Researcher: Which surface of the target, a DUF2513 domain-containing protein from a Blastocatellia bacterium, does this minibinder cover?

Target: MDVYHKVLAKLYDEAGGKDSARVDLTDILKREGFLPSIDSISGYLIGESWVTETDRKHVVKLTHWGIAEAKRTIAGAPDKNQIVQKESNRLLASLREVQIMTEEFAVTPAADKLERIEGAASEIVTIIGRIKSNM

Starting binder: MSEKTKELVKSWLKTLKEARKEVENAQKRLRRNREENSEESEEYFKYRLERIAEKLVKRLDEIKKEMS

Modeller: Its two helices lie along the target's C-terminal helices, covering a hydrophobic strip with polar and charged edges. Every structure and every gain, loss or neutral effect here is computed, not measured.

Researcher: The first candidate carries A19R and I63R. Binder A19 rests against target L95, and I63 grazes L114. Is the pair neutral for binding?

Modeller: No, it's predicted to be very detrimental. No reliable binding pose emerges. Both substitutions bring long, charged side chains to hydrophobic surroundings, so either could be responsible.

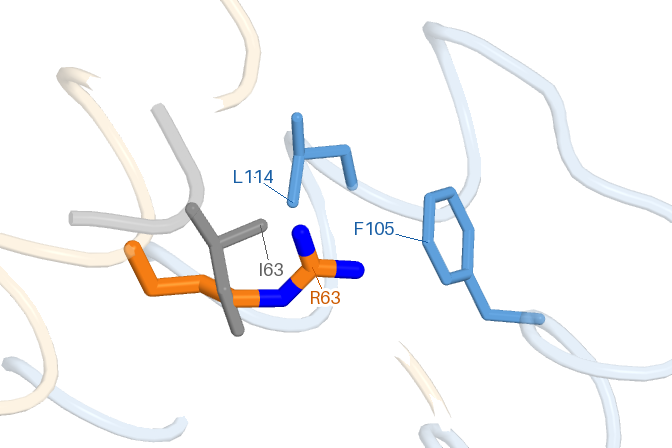
I63R near target F105 and L114, overlaid on the earlier pose, with the old side chain gray, the new orange and target residues blue. In every panel, a dashed line is a polar contact in that particular model; the description keeps to bonds found in a majority of the models.

Researcher: Binder F45 contacts target M135, and L60 contacts E118. With F45Q and L60K, would binding get stronger?

Modeller: No, it's expected to weaken. Q45 hardly reaches M135, and K60 meets E118 without forming a salt bridge. Both changes give up hydrophobic surface, which may explain the loss.

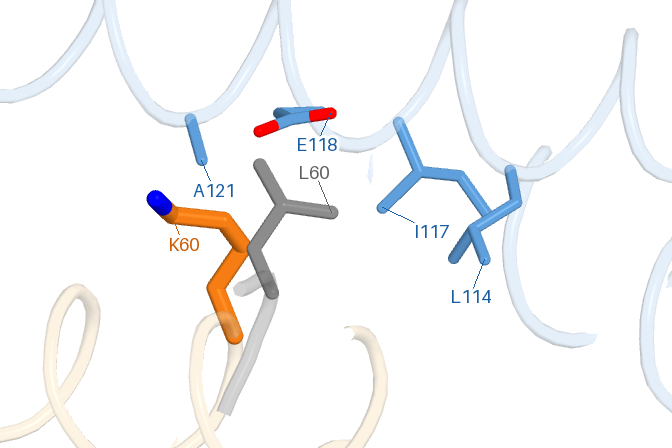
L60K with target L114, I117, E118 and A121.

Researcher: Binder E50 forms a salt bridge with target K132, and M67 touches F105 and L114. What do E50D and M67L do to the complex?

Modeller: Nothing notable in the predictions, so neither is kept. D50 retains the bridge, and L67 retains F105 but loses L114. Each preserves its position's chemistry, which probably limits the effect.

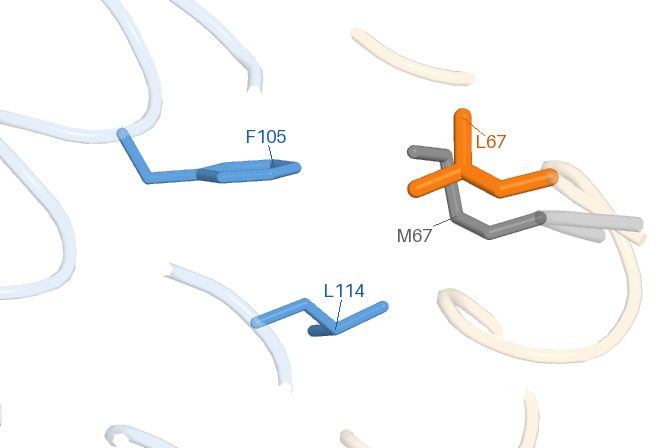
M67L with target F105 and L114.

Researcher: Binder V9 sits against target F105, and F45 against M135. What are V9Y and F45Q likely to do to binding?

Modeller: Likely diminish it sharply. Y9 contacts T102 and A106 instead, Q45 only skims M135, and binder L13, K17 and R20 lose contacts. Tyrosine may be too bulky here, though its effect isn't separated from glutamine's.

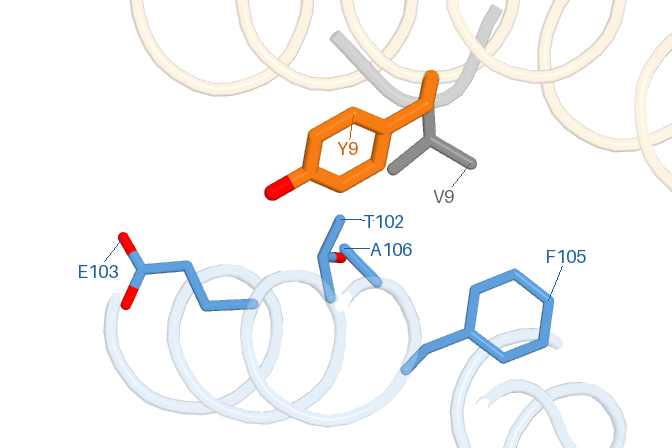
V9Y with target T102, E103, F105 and A106.

Researcher: Binder A19 touches target L95, while L30 brushes V84 and M135. Hypothetically, would A19P with L30D be worse or better?

Modeller: Much worse, as modelled. P19 still meets L95, but D30 loses touch with the target, and binder W12's hydrogen bond to T102 disappears. Proline may distort the helix, and aspartate is a poor partner for hydrophobic neighbours.

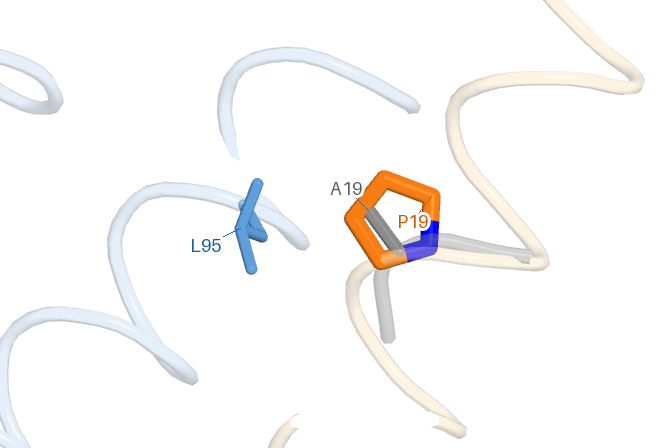
A19P beside target L95, with the old binder overlaid on the new pose.

Researcher: Take L30F and F45Y, where the leucine brushes target V84 and M135 and the phenylalanine contacts M135. Is that neutral?

Modeller: Yes, predicted binding is about the same, and the starting design remains the current lead. F30 settles against both residues, while Y45 keeps M135 and hydrogen-bonds to S88. Aromatic rings seem tolerated here, but the added contacts bring no clear gain.

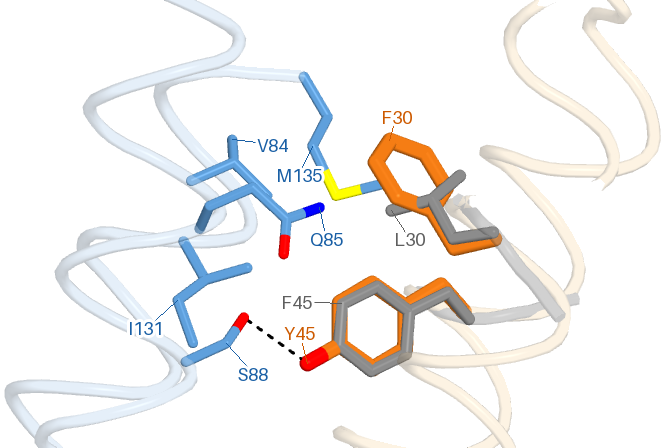
F45Y and L30F with target V84, Q85, S88, I131 and M135.

Researcher: Binder S38 has no consistent contact with the target. Would S38R strengthen binding?

Modeller: Yes, it's predicted to, and this candidate becomes the current lead. R38 hydrogen-bonds to target N81. Arginine's length probably lets it reach a polar partner that serine cannot.

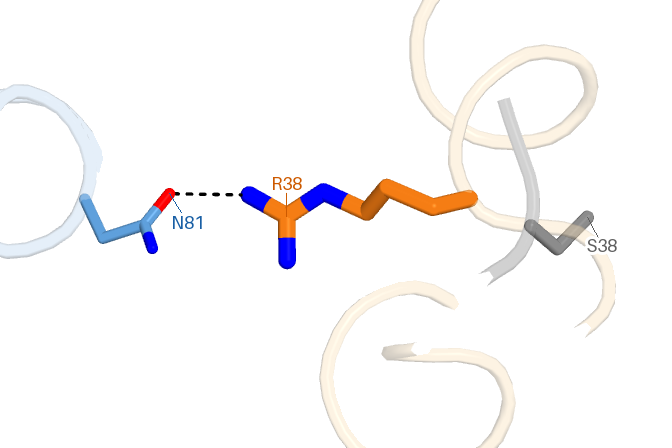
S38R with target N81.

Researcher: What does A19I alone do, given the alanine's contact with target L95?

Modeller: It weakens the modelled complex. I19 still touches L95 and contacts appear elsewhere, but binder W12 loses I117. The branched side chain may crowd this spot and shift the helices.

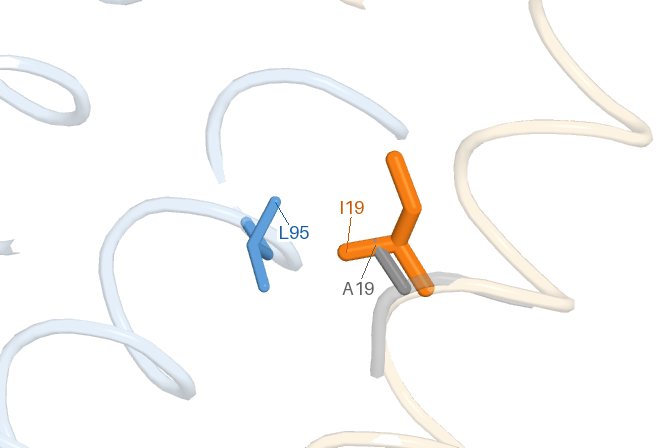
A19I with target L95.

Researcher: Binder E42 lies against target M135. What's E42A likely to do?

Modeller: Likely reduce binding. A42 scarcely reaches M135, suggesting that glutamate's longer side chain provides useful cover for the methionine.

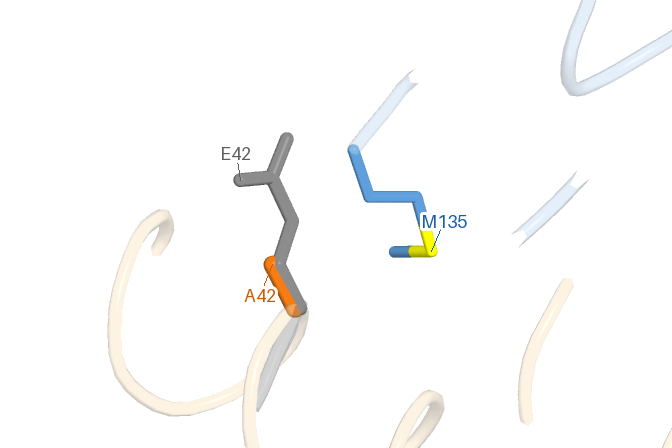
E42A with target M135.

Researcher: Binder L16 nestles against target V98 and Q99. Would L16H make things worse or better?

Modeller: Far worse in the predictions, which yield no dependable placement for the binder. Leucine sits on the hydrophobic strip, where histidine's polar ring is probably costly to bury.

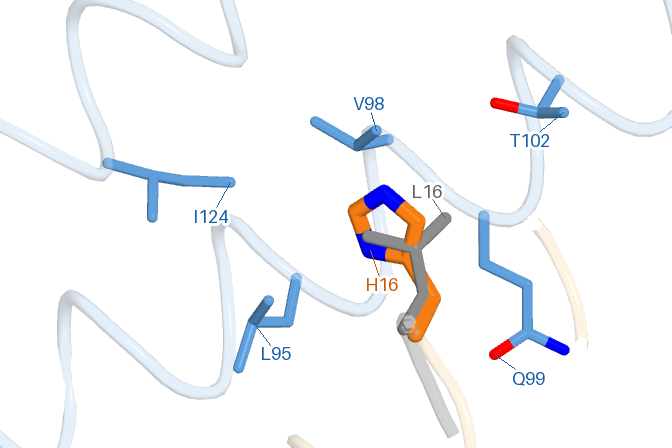
L16H with target L95, V98, Q99, T102 and I124.

Researcher: In the current lead, binder K46 touches target M135 and hydrogen-bonds to its backbone. Is K46L neutral?

Modeller: No, it's predicted to be detrimental. L46 contacts K132 and M135, but its side chain cannot donate that hydrogen bond, which plausibly accounts for the decline.

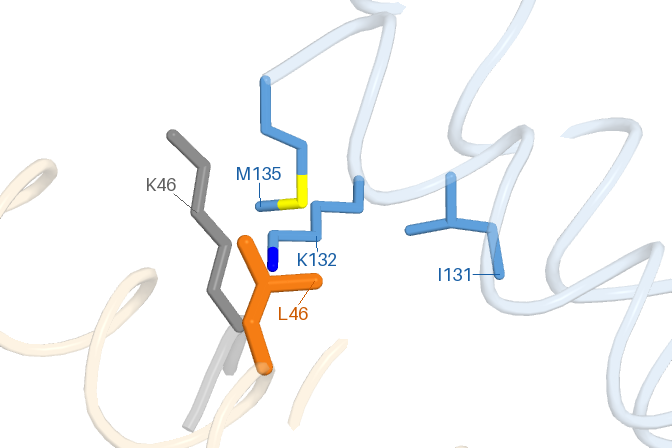
K46L with target I131, K132 and M135.

Researcher: Binder R20 touches target L95, hydrogen-bonds to Q99 and sits near the like-charged R96. R38 bonds to N81. Would R20Q with R38L bind more strongly?

Modeller: No, binding is expected to weaken. Q20 keeps the Q99 bond and removes the like-charge pairing, and binder E24 gains a salt bridge to R96. But L38 no longer engages the target, and losing N81 may outweigh any benefit.

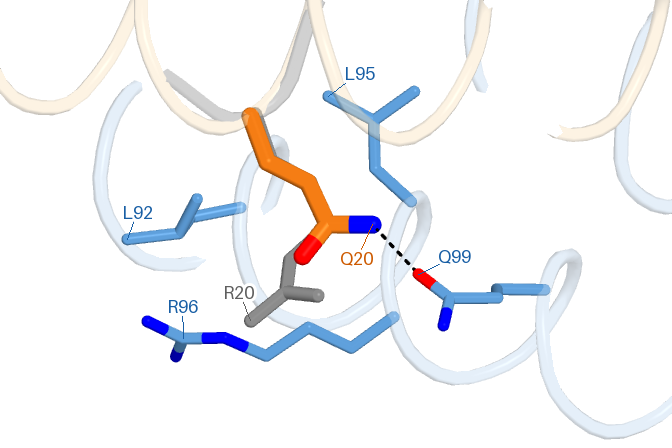
R20Q with target L92, L95, R96 and Q99, with the old binder overlaid on the new pose.

Researcher: Binder E42 and K46 both touch target M135, with the lysine bonding to its backbone. What do E42W and K46D do?

Modeller: They weaken predicted binding. Both still touch M135, and D46 forms a salt bridge with K132, but the backbone bond is gone. The bridge may be inadequate compensation, or tryptophan may fit poorly.

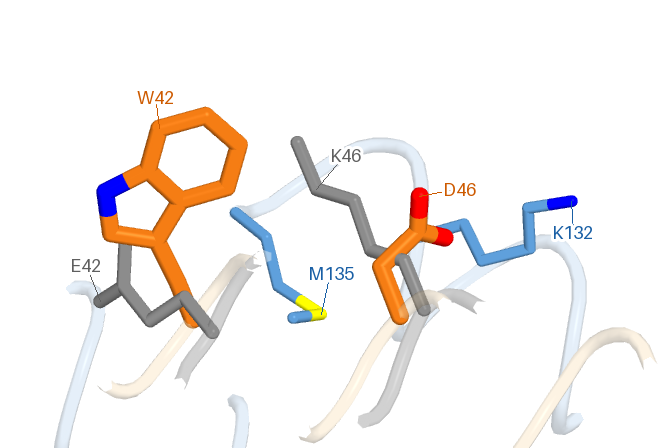
K46D and E42W with target K132 and M135.

Researcher: And what's K46V likely to do, replacing that same lysine against target M135?

Modeller: Likely diminish binding. Like leucine, V46 contacts K132 and M135 without the hydrogen bond. All the replacements tried here share that loss, which points to the lysine's amino group.

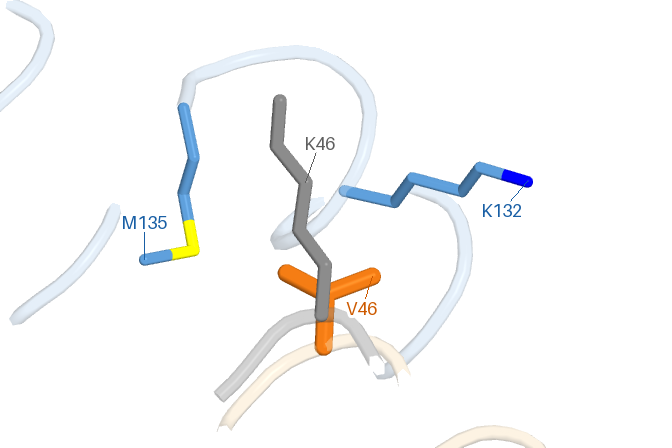
K46V with target K132 and M135.

Researcher: Binder R20 touches target L95 and bonds to Q99 near R96, while E24 contacts L92. Would R20E with E24L be worse or better?

Modeller: Better, by prediction, and both join R38 in the current lead. E20 keeps the Q99 bond and forms a salt bridge with R96, while L24 rests against L92. Turning repulsion into attraction and pairing leucine with leucine could both help, and their shares are unknown.

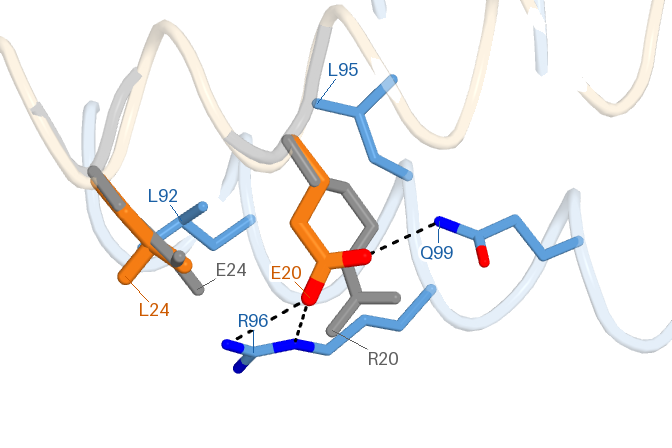
R20E and E24L with target L92, L95, R96 and Q99.

Researcher: Binder W12 contacts target V98, T102, I117 and A121, hydrogen-bonding to T102. M67 touches F105 and L114. Is W12F with M67L neutral?

Modeller: No, it's predicted to be beneficial, and both enter the current lead. F12 keeps V98, T102 and I117 but loses A121 and the hydrogen bond, while L67 keeps only F105. The contacts don't explain the gain. The smaller ring may fit better, since M67L made little difference alongside E50D, but W12F is never tested alone.

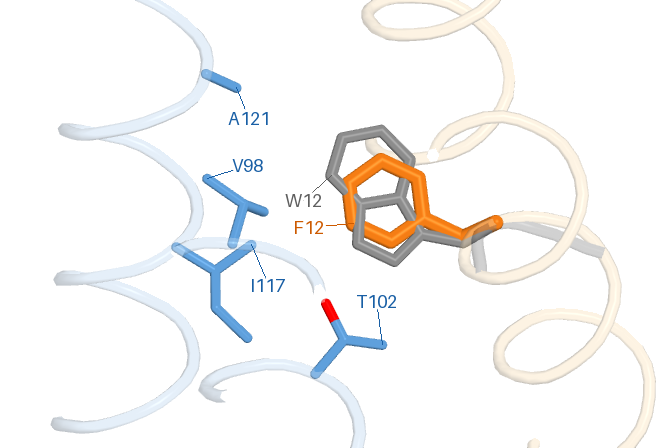
W12F with target V98, T102, I117 and A121.

Researcher: Binder A19 meets target L95, and I52 now meets I128. Would A19M with I52Q strengthen binding?

Modeller: No, modelled binding weakens. M19 keeps L95, but Q52 loses I128. Crowding at 19, the lost hydrophobic contact, or both could be responsible.

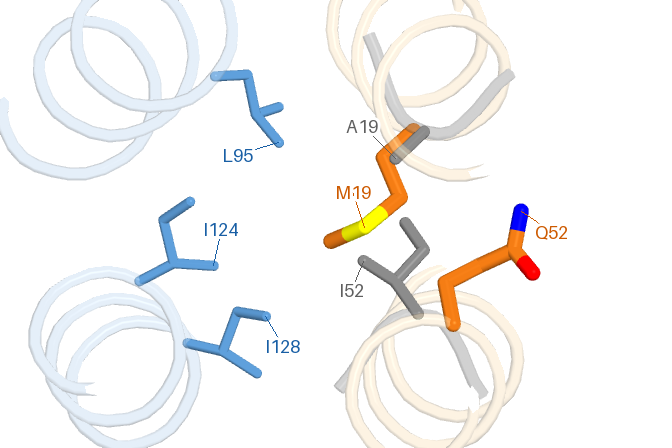
A19M and I52Q with target L95, I124 and I128.

Researcher: Neither binder E39 nor K55 has a lasting target contact. What do E39K and K55G do?

Modeller: They greatly weaken the predicted complex. Neither new residue engages the target, so direct contacts offer no explanation. Glycine may destabilize the second helix, or the charge reversal may disturb interactions within the binder.

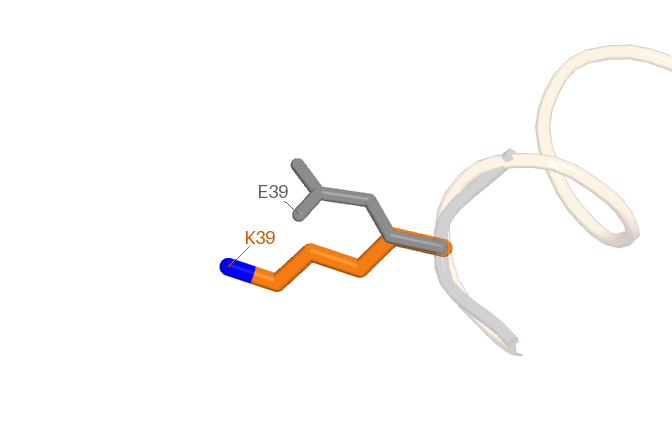
E39K, with the old binder overlaid on the new pose and no target residue close enough to draw.

Researcher: Which design comes out best overall?

Modeller: The one carrying W12F, R20E, E24L, S38R and M67L. It is predicted to bind far better than the start, with a confidently modelled interface.

Final binder: MSEKTKELVKSFLKTLKEAEKEVLNAQKRLRRNREENREESEEYFKYRLERIAEKLVKRLDEIKKELS

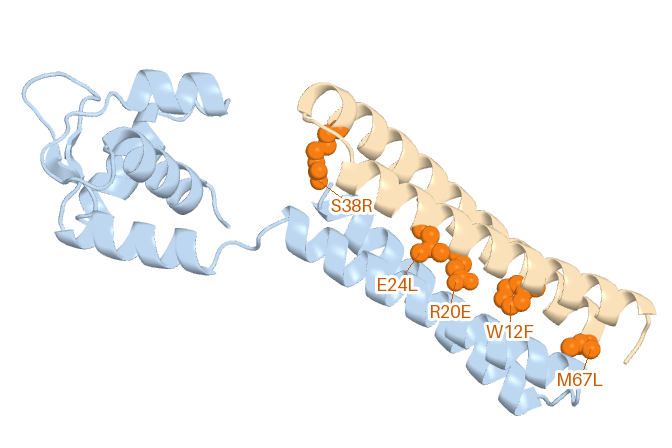
The final complex, with the target pale blue, the binder pale orange and side chains that differ from the start as orange spheres.

Researcher: So what does this target want from a binder?

Modeller: The predictions favor hydrophobic side chains along its strip: binder F12 and L16 around target V98, V9 and L67 against F105, V23 and L24 at L92, and L49 and I52 at I128. Beside target L95, they prefer a small alanine at binder 19. Target M135 is best served by an aromatic ring at 45, glutamate rather than alanine at 42, and lysine at 46 for its backbone.

At the edges, they favor arginine at binder 38 reaching target N81, and acidic residues at 20 and 50 facing R96 and K132. They disfavor polar or charged replacements along the strip, extra bulk at 9 or 19, and proline or glycine within the helices, though several of these lessons rest on paired substitutions.